Varying a minibinder against a DUF6457 domain protein

The surface this binder covers is built mostly from helices. It offers a tryptophan, a tyrosine and a spread of leucines, valines and isoleucines, along with exposed glycine backbone and a few charged side chains. It belongs to a DUF6457 domain-containing protein from Actinomycetes, and the sequence here may be just one domain of it.

Target sequence: MSVLEDWINAVCGELGLERCEIDRDLVLDLARDVAHGVARPGAPLTAYLLGLAVGRGEPARDAAARLTEMAENWAAEPAEKAEVPRQERGPAEEPVLDDA

The binder is a 77-residue minibinder that meets the target with two helices, chiefly the second.

Starting design: HNPNYTKEDAIMDTITIAINLKRIKKGTKIAKRLIKQIEKAGEEDLDLLIQALSIVMYIIGRAVGRVIAIKERMKAA

Structure prediction before any mutation:
């Protein structure tokens, strides 16, 4: 999408990065795999972890392949995990931040 | 212990750390703005905003990883 590409170029300029340093497709393909295998909100977190590995010196496609495998293994379990092992008011509404 | 680690290497590493710390600060501000946009977004815009957030999170993570690796190298020197 040209809107996303224009935005990425603007961010690179703001942060002093060359556009070629960002493998957009690798990052977004990994994010898509995580959204399908784990949960959609996990996509930005997994992108952070890929970046962390790359910044520490791992080859990007090796790190991405490992993270994809982890997401696929996670999907082998039911998505309805015990985030709420007891009844915590149910899922009727999410508190903003400072709930008691 | 790294006998090939020069004073010039330490100066350059310090500069690189500072650059990446600025990237983290700026990237975090961008991510916070995207999160606020996601809170207000309809379903039609949500995928685009999550893609943008994923790119920014990758950039932040890479800068963090770079700082960690450099600090580990400096400590081993």
């Amino acid at each position: 999408m040209s809107v996303l590409e224009d935005w990425i170029n603007a961010v690179c300029g703001e942060l002093g990065l060359e556009r070629c340093e960002i493998d957009r497709d690798l990052v977004l393909d990994l994010a898509r795999d995580v959204a399908h295998g784990v949960a959609r909100p996990g996509a930005p977190l997994t992108a952070y972890l890929l970046g962390l590995a790359v910044g520490r010196g791992e080859p990007a496609r090796d790190a991405a392949a490992r993270l994809t495998e982890m997401a696929e293994n996670w999907a082998a379990e039911p998505a309805e995990k015990a985030e709420v092992p007891r009844q915590e008011r149910g899922p009727a509404e999410e508190p903003v931040l400072d709930d008691a | 212990h790294n006998p090939n680690y020069t004073k010039e290497d330490a100066i350059m590493d310090t500069i690189t750390i500072a650059i990446n710390l600025k990237r983290i600060k700026k990237g975090t501000k961008i991510a916070k703005r995207l999160i606020k946009q996601i809170e207000k977004a309809g379903e039609e815009d949500l995928d685009l905003l999550i893609q943008a957030l994923s790119i920014v999170m990758y950039i932040i993570g890479r800068a963090v990883g770079r700082v960690i690796a450099i600090k580990e190298r400096m400590k081993a020197a």

All structures are predictions, and computation, not measurement, decides whether a change strengthens binding, weakens it or leaves it alone. Each design is made from, and compared with, the best so far, called the baseline.

What does A52M do in the binder's second helix? The design ranks higher and becomes the baseline. Ala52 already touches the target's Trp7. Met52 keeps that contact, and its backbone now forms a hydrogen bond with the tryptophan. A long, flexible side chain probably fits the broad ring better than a lone methyl group can. The gain comes even though binder Ile30 loses target Val11 and binder Ile55 loses Trp7.

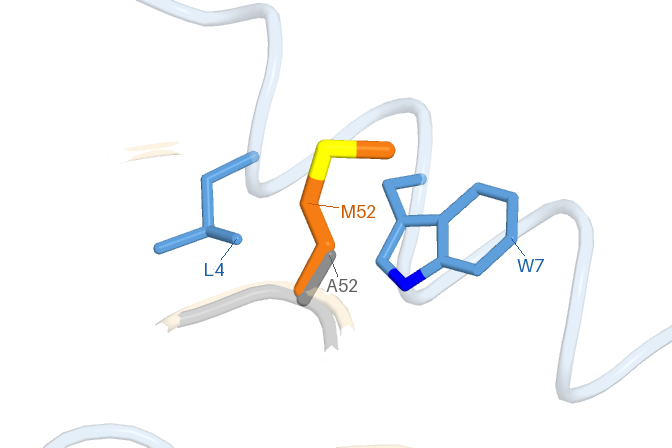
A52M beside target Leu4 and Trp7, with the old side chain in gray, the new one in orange and target residues in blue. These views use one predicted model apiece and draw its polar contacts as dashes; the text goes by what most predictions agree on, which may be fewer bonds.

How does I50Y+R62K fare, further along the helix in each direction? The predicted effect is positive, and both changes are carried forward. Tyr50 lies against target Arg40 and Pro44, as isoleucine does, and adds Pro41. Lys62 preserves the arginine's hydrogen bonds to the backbone of target Glu21 and Gly51 but gives up the salt bridge with Glu21, and binder Ala69 leaves target Arg56. Aromatic rings often sit well on prolines, which makes tyrosine a plausible source of the gain, but this design cannot separate the two changes.

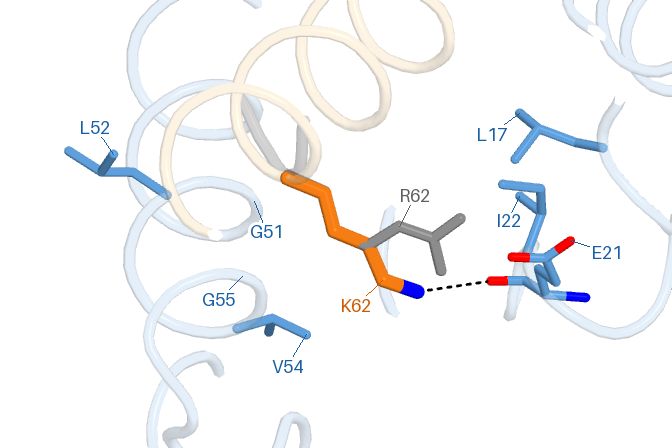
R62K, with target residues including Glu21, Gly51 and Val54.

What happens when Y58I replaces a ring with a branched side chain? The design ranks about the same, so the baseline keeps Tyr58. Isoleucine still meets target Val27, Ala47, Leu50 and Gly51, though it misses Ile22. Elsewhere, binder Leu48 loses target Leu4, and binder Ile55 loses target Leu28. A smaller hydrophobic residue apparently covers enough of this nonpolar patch.

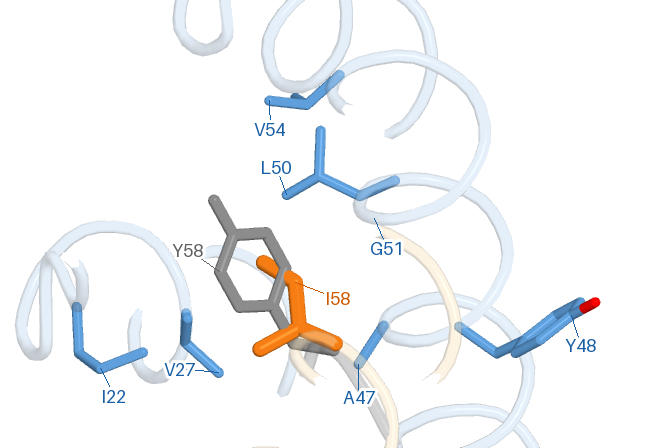
Y58I among target residues including Ile22, Val27, Ala47, Leu50 and Gly51.

Does Q51S, a shorter polar side chain, make a difference? It is computed to be neutral and is not kept. Gln51 touches both Leu4 and Leu28 of the target, whereas serine reaches only Leu4. Contact between a polar glutamine and a leucine seems to be worth little here.

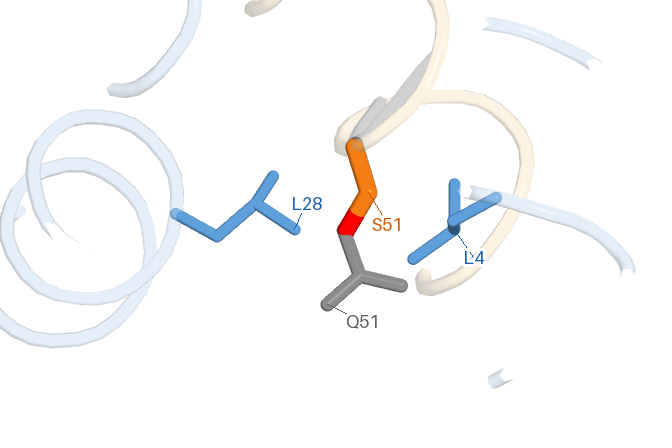
Q51S next to target Leu4 and Leu28.

What about M52A, in a binder that now has Tyr50 and Lys62? It ranks lower, and Met52 stays. Alanine still touches target Trp7, but the backbone hydrogen bond disappears, and a new contact between binder Ile55 and target Ile22 does not compensate. Methionine comes out ahead in both directions. Since the hydrogen bond uses the binder's backbone, the side chain may help partly by setting how helix and tryptophan meet.

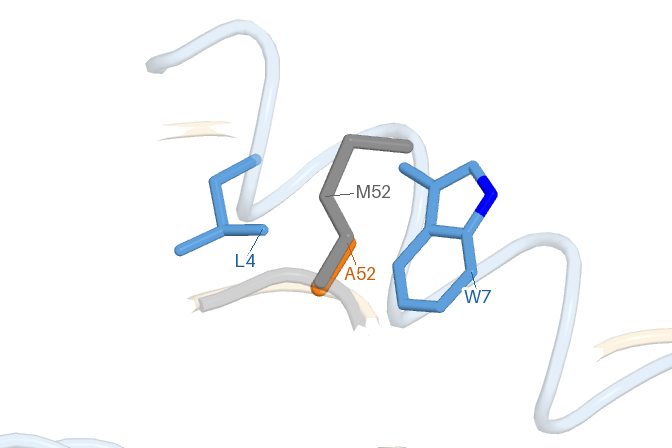
M52A next to target Leu4 and Trp7.

How does the second helix take V64T? The predicted effect is negligible, and the baseline is unchanged. Threonine has nearly the shape of valine, with a hydroxyl in place of a methyl, and both rest against target Leu52. That shared shape probably explains why the added polarity is tolerated.

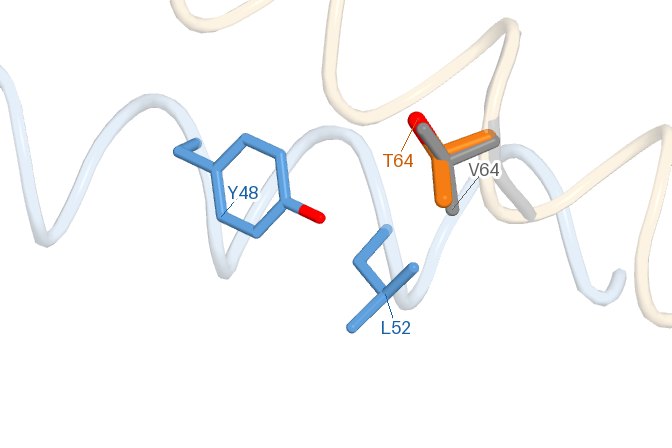
V64T with target Tyr48 and Leu52.

Where does Q51S+K62R land? It ranks about level with the baseline, and neither change is adopted. Ser51 again loses target Leu28. Arg62 restores the salt bridge with target Glu21, and binder Ala69 returns to target Arg56. Because Q51S alone is neutral, arginine and lysine look interchangeable at position 62, with or without the salt bridge. That points indirectly to Tyr50 as the useful half of I50Y+R62K.

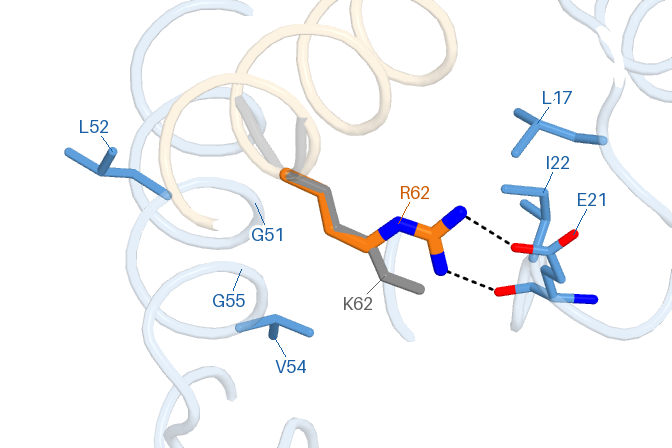
K62R, with target residues including Glu21, Gly51 and Val54.

What comes of S54I, which trades a small polar residue for a larger hydrophobic one? The change is computed to be unfavorable and is dropped. Ser54 only grazes target Val27, Ala31, Ala43, Pro44 and Ala47, while isoleucine presses against Leu28, Ala31, Ala43 and Pro44. Binder Ile30 and Ile55 gain contacts too. However, binder Glu43 loses its salt bridge with target Arg40, binder Leu46 leaves that same arginine, and Tyr50 comes off target Pro41. The likely reading is that the extra bulk shifts the helix, so filling an apparent gap disturbs the fit next door.

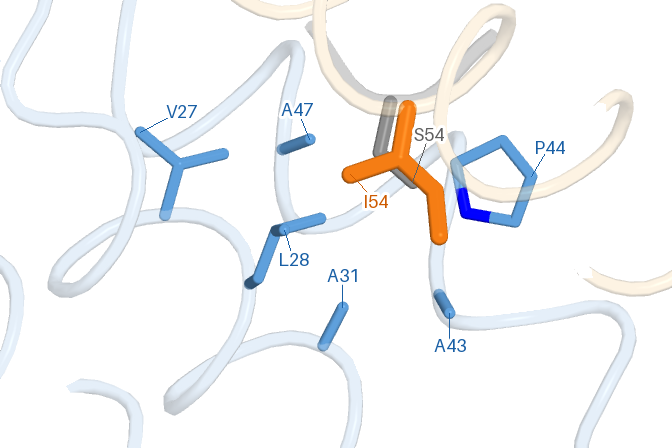
S54I among target Val27, Leu28, Ala31, Ala43, Pro44 and Ala47.

Does moving a side-chain branch with I59L matter? The ranking is essentially unchanged, and Ile59 stays. Isoleucine touches target loop residues Leu17 and Ile22; leucine keeps Leu17 and exchanges Ile22 for Leu15. Among other adjustments, binder Ile55 picks up target Ile22 and Trp7 while losing Val27. The hydrophobic contact seems simply to be redistributed.

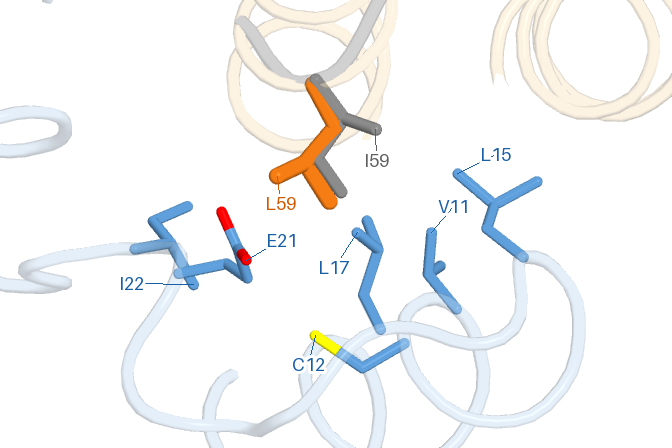
I59L, with target residues including Leu15, Leu17 and Ile22.

What if one side chain shrinks and another grows, as in I59V+V64I? The pair is computed to be neutral and is set aside. Val59 holds on to target Leu17 and Ile22 and adds Leu15, while Ile64 reaches target Tyr48 as well as Leu52. Binder Ile55 and Ala69 also gain contacts, but Tyr58 loses target Ile22, and Gly61 loses its backbone hydrogen bond with target Leu52. These gains and losses may cancel, or each may be small.

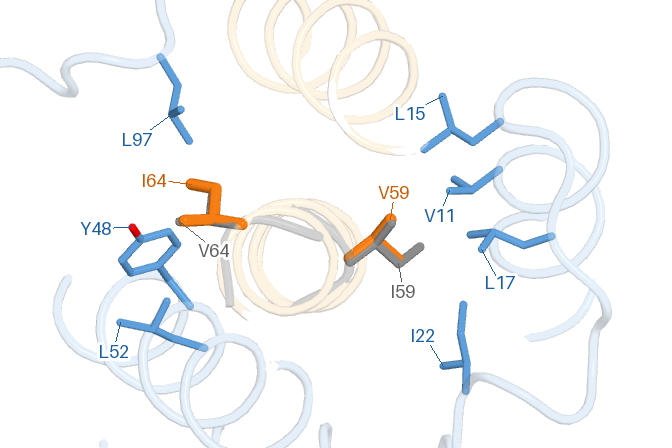
I59V+V64I, with target residues including Leu15, Leu17, Ile22, Tyr48 and Leu52.

How does the binder respond to Y58H+G61I, about a helical turn apart? The design ranks far lower and is discarded. No reliable bound arrangement is predicted, so there are no new contacts to inspect. In the baseline, Tyr58 occupies a nonpolar patch, and Gly61 comes close enough to target Leu52 for their backbones to hydrogen bond. Isoleucine may not fit so tight an approach, and polar histidine may suit the patch poorly. Either change, or both, could be responsible.

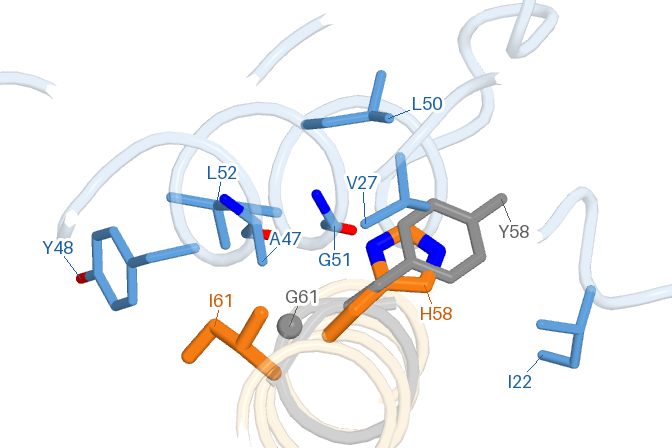
Y58H+G61I, with target residues including Val27, Ala47, Tyr48, Gly51 and Leu52.

What does I55L do in the middle of the interface? It ranks on a par with the baseline, which keeps Ile55. Leucine retains the contacts with target Ile8, Val27 and Leu28 and adds Arg24. This hydrophobic spot appears to accept either branching pattern.

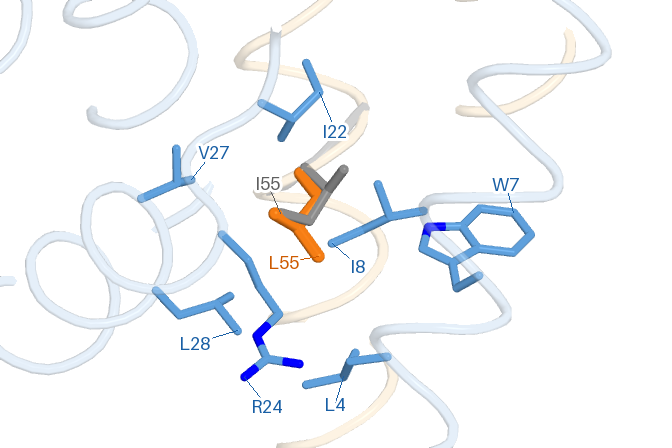
I55L, with target residues including Ile8, Arg24, Val27 and Leu28.

And K26R, over on the binder's first helix? The predicted effect is neutral, so lysine remains. Lys26 leans on target Leu15, whereas arginine instead forms a hydrogen bond with the backbone of target Glu14. The two long, positively charged residues seem to find contacts of similar value.

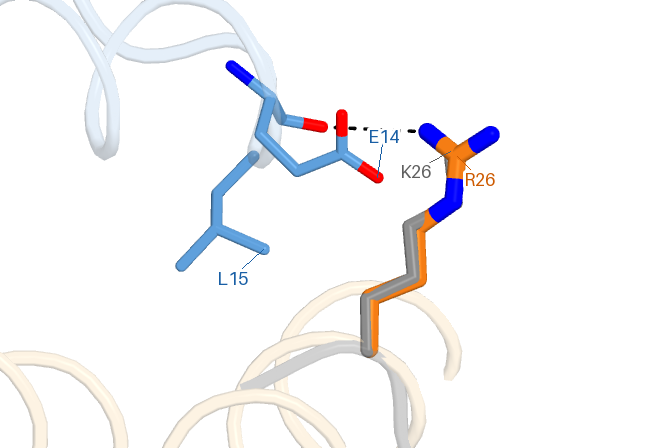
K26R beside target Glu14 and Leu15.

What is the result of combining M52A+I55L? The predicted effect is negative, and the baseline stands. Ala52 again lacks the backbone hydrogen bond to target Trp7. Leu55 spreads onto target Leu4, Trp7 and Arg24 while keeping Ile8, Val27 and Leu28, and binder Ile30 and Ala69 add contacts as well. Given the single changes, losing methionine is the likely cause, and a neighbor reaching the tryptophan does not make up for it.

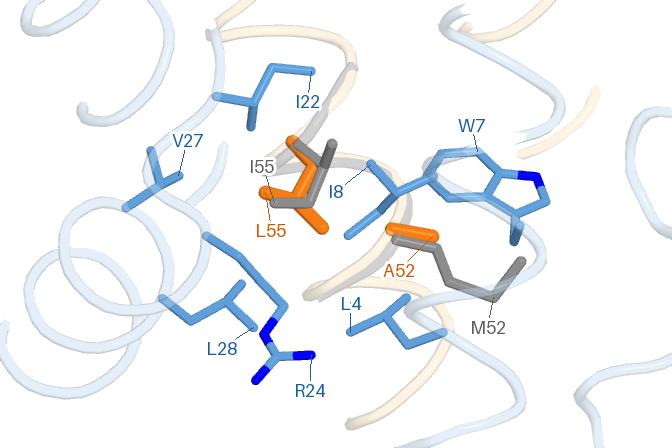
M52A+I55L, with the old binder laid onto the new pose, near target residues including Leu4, Trp7, Ile8 and Leu28.

How does an aromatic ring fare in I59Y? The design ranks lower, and Ile59 is retained. Tyrosine keeps target Leu17 and Ile22 and extends to Val11, Cys12 and Leu15. Binder Lys26 loses target Leu15 and binder Ile55 loses target Val27, but both losses also occur in the neutral I59L, so the contacts do not explain the drop. Perhaps the rigid ring or its hydroxyl sits awkwardly where smaller aliphatic residues fit.

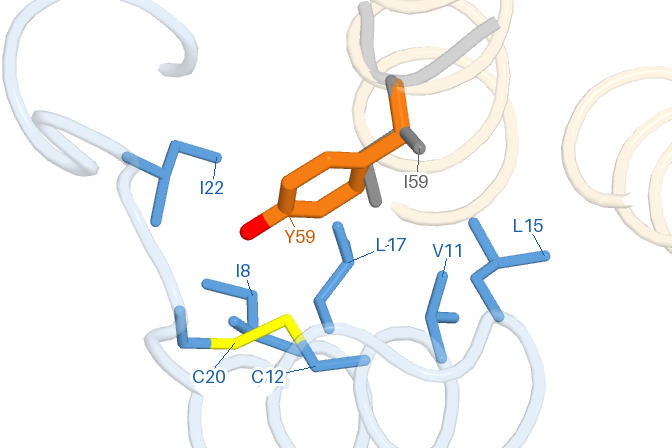
I59Y, with target residues including Val11, Cys12, Leu15, Leu17 and Ile22.

What does A69L bring near the end of the second helix? It is computed to make little difference and is not kept. Alanine only brushes target Gly55 and Arg56, while leucine rests against Arg56, and binder Ile55 gains target Trp7. Contact with a flexible arginine at the rim probably buries too little to matter.

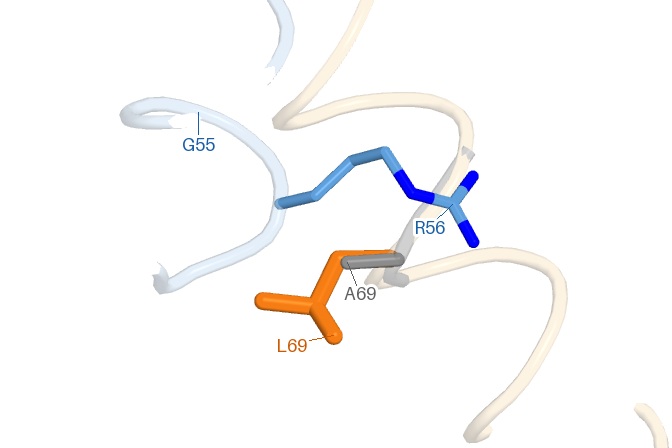
A69L beside target Gly55 and Arg56.

The best design overall carries I50Y+A52M+R62K. It ranks far higher than the start, and its interface is predicted with confidence.

Final design: HNPNYTKEDAIMDTITIAINLKRIKKGTKIAKRLIKQIEKAGEEDLDLLYQMLSIVMYIIGKAVGRVIAIKERMKAA

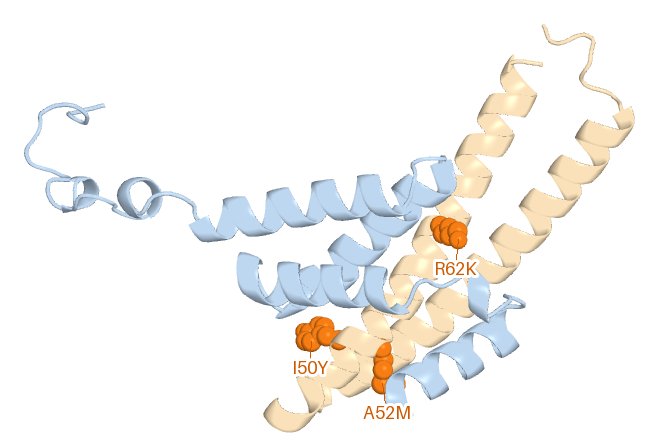
The final complex, with the target in pale blue, the binder in pale orange and the side chains that differ from the start as orange spheres.

The predictions favor a long, largely hydrophobic helical face against this target. The clearest preference is methionine over alanine at binder position 52, against target Trp7. Tyrosine at 50, over target Arg40, Pro41 and Pro44, has indirect support. Hydrophobic residues fill the middle with some latitude: isoleucine or leucine at 55 and 59, and tyrosine or isoleucine at 58. Around them, the model pairs binder Glu43 and Asp47 with target Arg40, binder Arg66 with target Glu21, and binder Glu72 with target Arg56, though none of these is varied directly. Lysine or arginine serves at 26 and 62, and positions 51, 64 and 69 tolerate the alternatives tried.

The predictions disfavor isoleucine in place of the small Ser54, tyrosine at 59 and, most strongly, histidine at 58 combined with isoleucine in place of Gly61. They suggest keeping side chains small where the two proteins approach closely, even when a larger one would touch more of the target.